# Tuning a nanobody against a pentapeptide repeat protein

The starting design is a 122-residue nanobody that rests all three of its CDR loops on a pentapeptide repeat protein from Streptomyces, mostly along the target's strands.

Target sequence: MEIVDARLGGVQLHGAVLERVLVRGGKVDYLNLRKARLKDVVFEGCVLSEPDFGGAHLVRVEFRDCVLRRADFSAVRMESVDLRTVAELDIARGVERLAGAVISPSQLMELAPAFAAQIGVRVEA

Starting nanobody: QVQLVESGGGLVQAGGSLRLSCAASGRTDFIFKMGWFRQAPGKERDIVAAISWSGRSTYYADSVKGRFTISRDNAKNTVYLQMNSLKPEDTAVYYCNAKAVGDGSSGISVSWGQGTQVTVSS

Numbering runs sequentially along each chain, not by an antibody scheme. In CDR1, Asp29 forms a salt bridge with target Arg7, while Phe30 and Phe32 cover target Val47 and Val67. CDR2 sets Trp53 against target Arg69 and reaches Glu110 on a target helix. In CDR3, Val101 and Ile108 lean on target Asp65.

All structures and outcomes here are computed from models of the interface, not measured. Each step mutates the template, meaning the best design so far.

## 1. D29E

For predicted binding, is D29E an improvement or a regression? A regression, so Asp29 stays.

Besides pairing with target Arg7, Asp29 lies against target Lys27 and makes a backbone hydrogen bond to target Arg69. With glutamate, the nanobody has no reliable modelled position. The charge is the same, so the extra side-chain length is the likely problem.

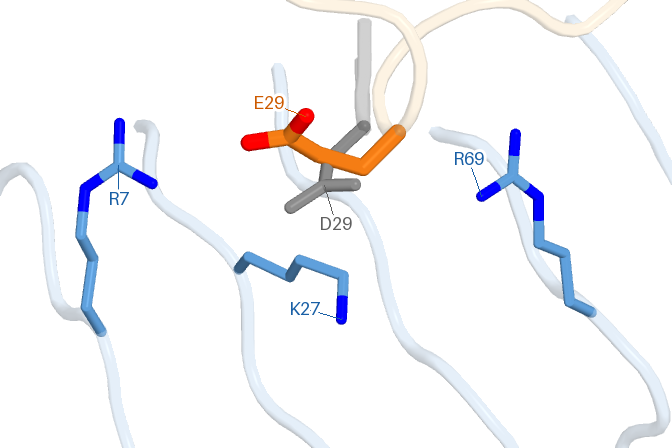
D29E beside target Arg7, Lys27 and Arg69, with the old side chain gray, the new one orange and target residues blue. Only one of the repeated predictions is pictured each time, with dashes for its possible hydrogen bonds; the text counts only contacts that most of the models share.

## 2. F30G and D103E

If F30G and D103E are made, does binding suffer? No, it is predicted to improve, and this variant becomes the template.

In CDR1, Phe30 rests on target Arg7, Gly26 and Val47, whereas glycine only grazes Val47 and Val67. CDR3 position 103 has no lasting contact in either form. Elsewhere, hydrogen bonds appear from binder Ser54 to target Glu110 and between the backbones of binder Gly102 and target Gly45. Losing the ring may let the loops settle differently, but neither mutation is tested alone.

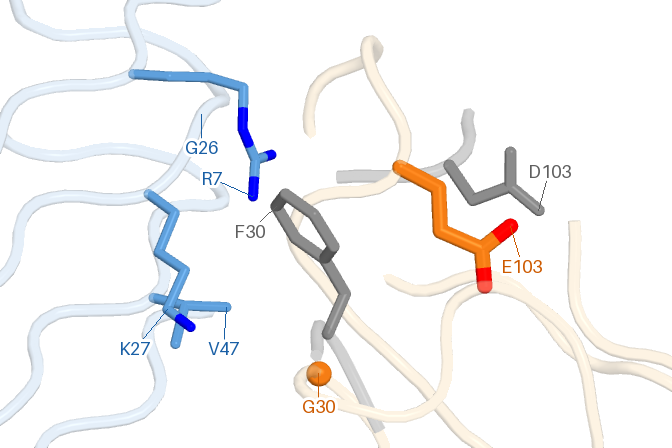
F30G and D103E, with target Arg7, Gly26, Lys27 and Val47.

## 3. I31S

If the binder carries I31S, does binding get stronger? No, it is predicted to weaken greatly, and Ile31 is kept.

Ile31 in CDR1 hydrogen-bonds to target Arg69 through its backbone. Serine could offer the same bond, yet the variant cannot be placed with confidence. The isoleucine side chain may hold the loop in the shape this bond needs.

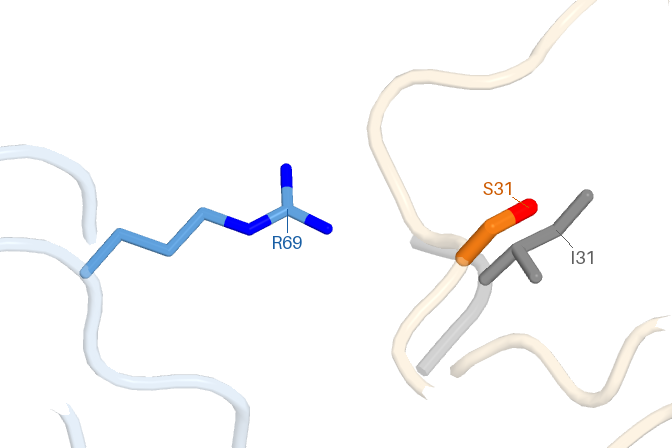
I31S, with target Arg69.

## 4. R56S

Is R56S a gain or a loss against the template? A large predicted loss in binding, so Arg56 remains.

This CDR2 arginine only brushes target Glu110 and Pro113, but with serine no convincing complex emerges. Such light contacts do not explain so large an effect, though a long, positive side chain may help by attracting the glutamate.

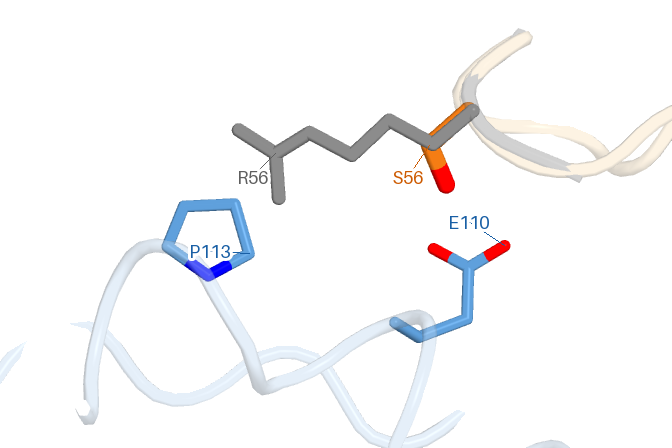
R56S laid onto the template's pose, with target Glu110 and Pro113.

## 5. W53H

Does making W53H hurt binding? No, predicted binding improves, and His53 enters the template.

Both rings lie against target Arg69 and Glu88, and histidine adds a hydrogen bond to Glu88. A smaller, more polar ring in CDR2 plausibly suits this pair of charged strand residues.

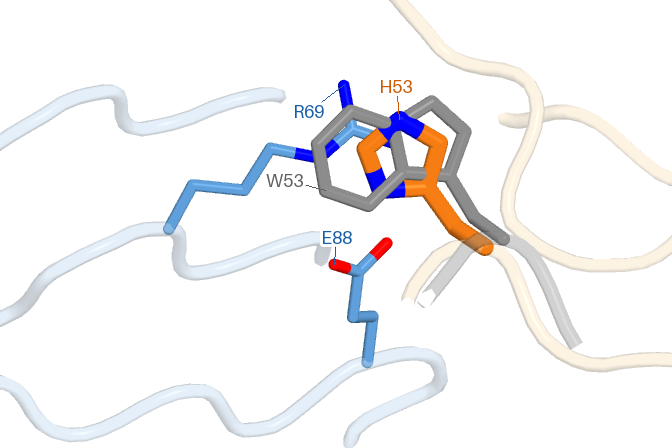
W53H, with target Arg69 and Glu88.

## 6. F32H

With F32H, does the nanobody bind more tightly? No, predicted binding stays about the same, and the template keeps Phe32.

Either side chain at this CDR1 position covers target Val67 and Ala87. The patch seems to accept a flat ring whether it is hydrophobic or somewhat polar.

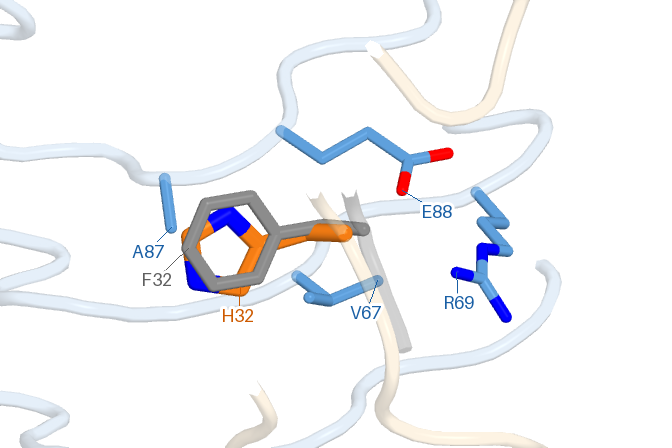
F32H, with target Val67, Arg69, Ala87 and Glu88.

## 7. I31L

Is I31L an advance or a setback for predicted binding? A severe setback, leaving the template unchanged.

Ile31 still makes its backbone bond to target Arg69, while the leucine variant finds no dependable fit. Leucine matches isoleucine in size and hydrophobicity, but like serine it lacks a branch at the beta carbon. That branch may be what shapes CDR1.

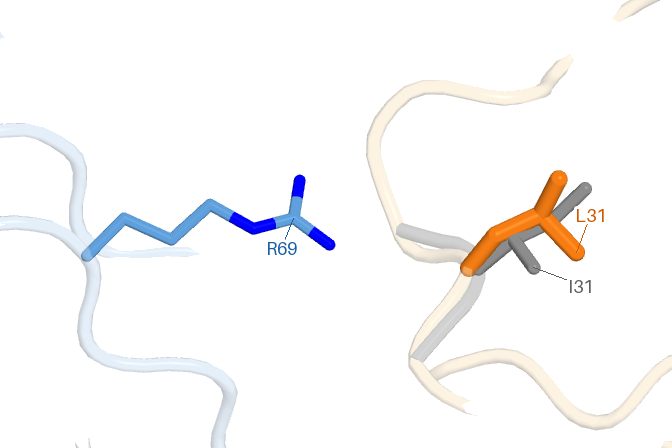
I31L laid onto the template's pose, with target Arg69.

## 8. E103D and S106G

Do E103D and S106G together cost any binding? No, the prediction improves, and both are carried forward.

Position 103 returns to its original aspartate and lightly meets target Asp5, where glutamate has no stable partner. Binder Ser106 gives up a hydrogen bond to target Arg24, and the glycine skims Arg24, Gly25, Glu44 and Gly45. Glycine may let CDR3 lie closer to this surface, though the two mutations' effects cannot be separated.

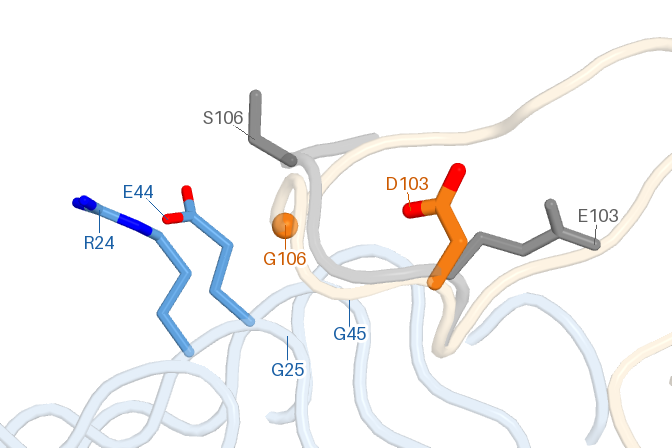
S106G and E103D, with target Arg24, Gly25, Glu44 and Gly45.

## 9. H53W

If the binder now carries H53W, is binding stronger? No, it is predicted to weaken, so His53 stays.

Tryptophan retains contact with target Arg69 and Glu88 but lacks histidine's hydrogen bond to Glu88. This mirrors step 5 and suggests that the preference survives the changes in CDR3.

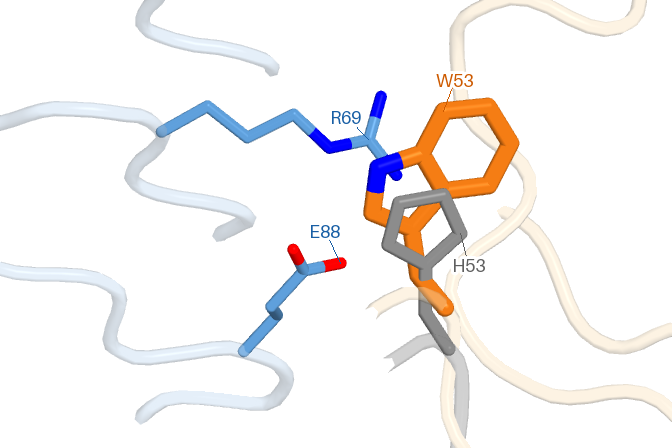
H53W, with target Arg69 and Glu88.

## 10. S105I and G107Y

Is the variant with S105I and G107Y better or worse than the template? Far worse in predicted binding, and both mutations are dropped.

In CDR3, Ser105 just reaches target Arg24 and Gly107 just reaches target Gly45. With the larger residues, the nanobody's placement becomes uncertain. Added bulk may distort the loop, and either mutation could be responsible.

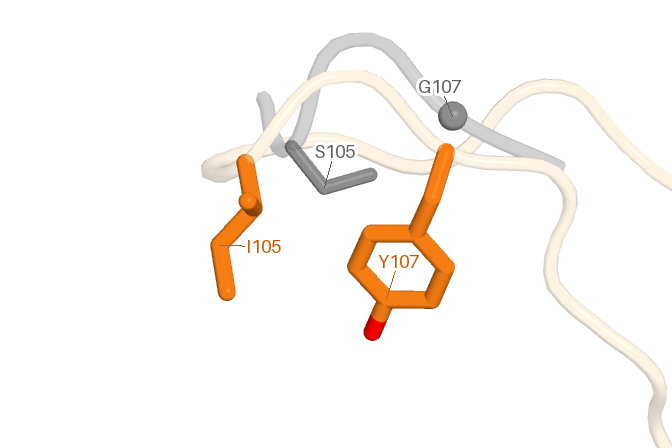
S105I and G107Y laid onto the template's pose, with no target residue close enough to draw.

## 11. S57G and S109Y

If S57G and S109Y are made, does binding suffer? No, it is expected to improve, and both join the template.

Ser57 in CDR2 hydrogen-bonds to target Glu110, and glycine does so through its backbone. CDR3 position 109 makes no consistent contact as serine or tyrosine. Glycine may help CDR2 curl around the glutamate, but the contacts do not reveal which mutation brings the gain.

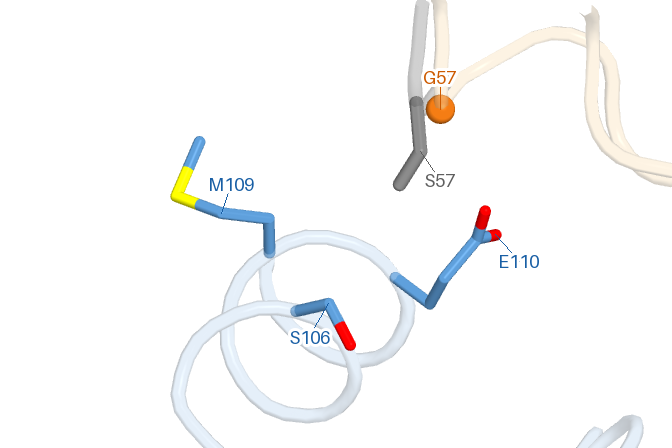
S57G, with target Ser106, Met109 and Glu110.

## 12. R27Y and S54A

Do R27Y and S54A strengthen binding? No, predicted binding falls sharply, and neither is kept.

Arg27 in CDR1 sits near target Arg7, so replacing it might be expected to ease repulsion. Alanine, however, lacks the hydroxyl that binder Ser54 can offer its hydrogen-bond partner, target Glu110. The variant yields no trustworthy arrangement on the target. Losing that bond is a plausible cause, but the tyrosine could also contribute.

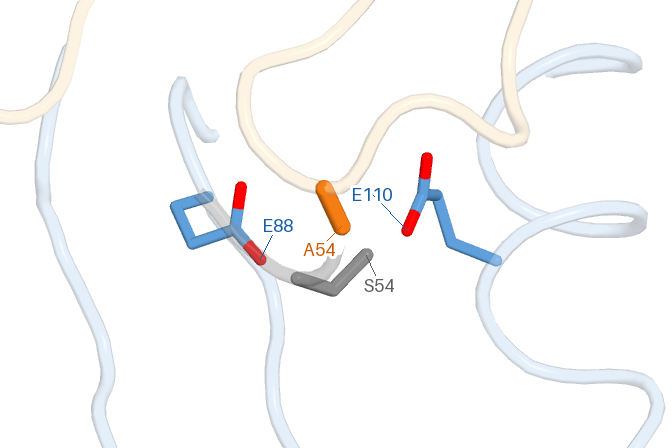
S54A, with target Glu88 and Glu110.

## 13. H53W

On the current template, is H53W an improvement or a regression? A predicted regression, and histidine is retained.

Both rings contact target Arg69 and Glu88, and this time histidine shows no hydrogen bond to lose. That bond therefore cannot be the whole explanation. Histidine's smaller size and greater polarity offer a reading that fits all three comparisons.

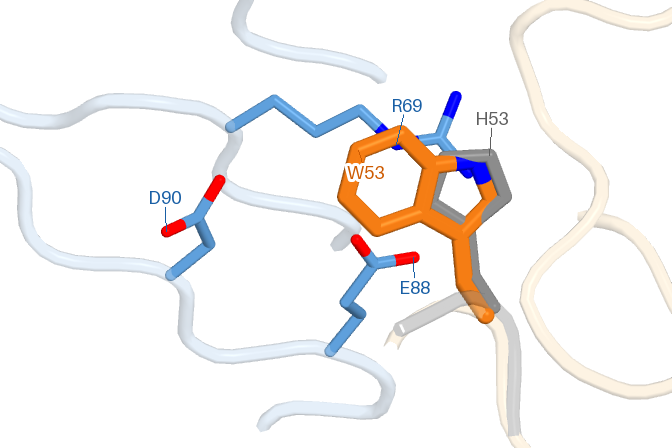
H53W, with target Arg69, Glu88 and Asp90.

## 14. G102M and G106E

Is binding harmed by G102M and G106E? Yes, badly so in the prediction, and both glycines stay.

Binder Gly102 bonds backbone to backbone with target Gly45, while Gly106 lightly touches target Arg24, Gly25, Glu44, Gly45 and Asp65. The variant has no well-defined binding position. New side chains may crowd this close approach, and glutamate may be repelled by target Glu44 and Asp65, but neither effect is isolated.

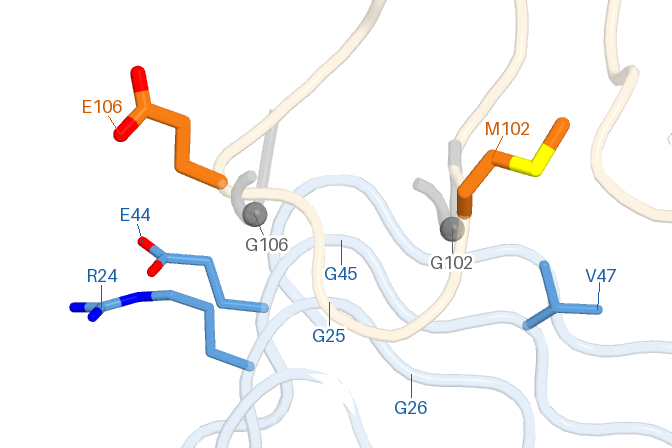
G106E and G102M laid onto the template's pose, with target Arg24, Gly25, Gly26, Glu44, Gly45 and Val47.

## 15. G30I and I108R

If the binder carries G30I and I108R, does it hold on more strongly? No, modelled binding weakens, and the template stands.

Ile30 presses on target Val47, which glycine only grazes. Arg108 keeps isoleucine's contact with target Asp65, adds a salt bridge to it, touches target Ala87 and hydrogen-bonds to the backbone of target Thr85. Yet binder Asp29 loses its packing against target Lys27, as does binder Val101 against target Gly45. The local gains may come at the expense of the wider fit.

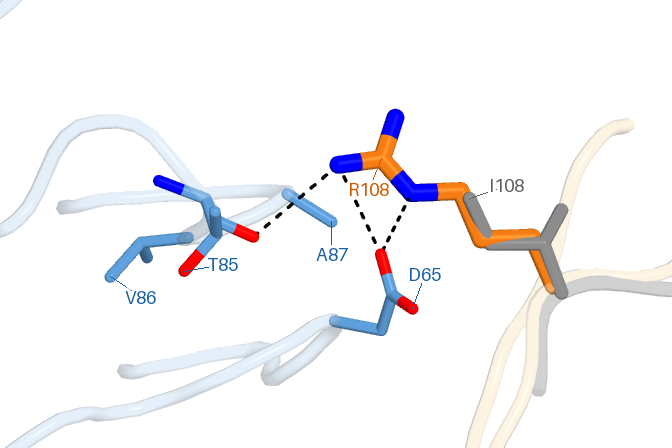
I108R, with target Asp65, Thr85, Val86 and Ala87.

## The resulting design

The best design is the template from step 11, which differs from the start by F30G, W53H, S57G, S106G and S109Y. Its predicted binding is far better than the starting design's, though confidence in the modelled interface is only moderate.

Final nanobody: QVQLVESGGGLVQAGGSLRLSCAASGRTDGIFKMGWFRQAPGKERDIVAAISHSGRGTYYADSVKGRFTISRDNAKNTVYLQMNSLKPEDTAVYYCNAKAVGDGSGGIYVSWGQGTQVTVSS

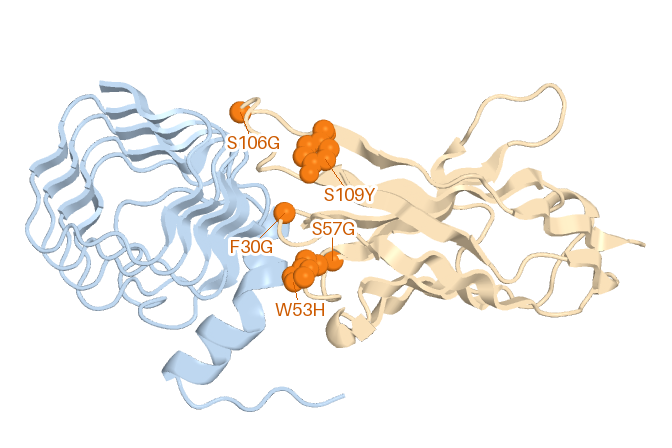
The whole final complex, with the target pale blue, the binder pale orange and the side chains that differ from the start as orange spheres.

## What this target wants from a binder

In CDR1, the predictions favor a short acid at 29, where aspartate ends up paired with target Lys27, and isoleucine at 31. Both make backbone hydrogen bonds to target Arg69. Phenylalanine or histidine at 32 covers target Val67 and Ala87, and the best design leaves position 30 as glycine.

In CDR2, they favor compact, polar histidine at 53 against target Arg69 and Glu88, along with hydrogen-bond donors around target Glu110. These come from Ser52, Ser54, the Gly57 backbone and Arg56, which also supplies a salt bridge.

In CDR3, they favor a glycine-rich loop, with Gly102 and Gly104 bonding to the backbones of target Gly45 and Gly25. Hydrophobic Val101 and Ile108 rest on target Asp65.

The models argue against glutamate at 29, serine or leucine at 31, tryptophan at 53 and serine at 56. Paired mutations also caution against removing the Ser54 hydroxyl, enlarging the small CDR3 residues, or adding local contacts that cost existing ones elsewhere.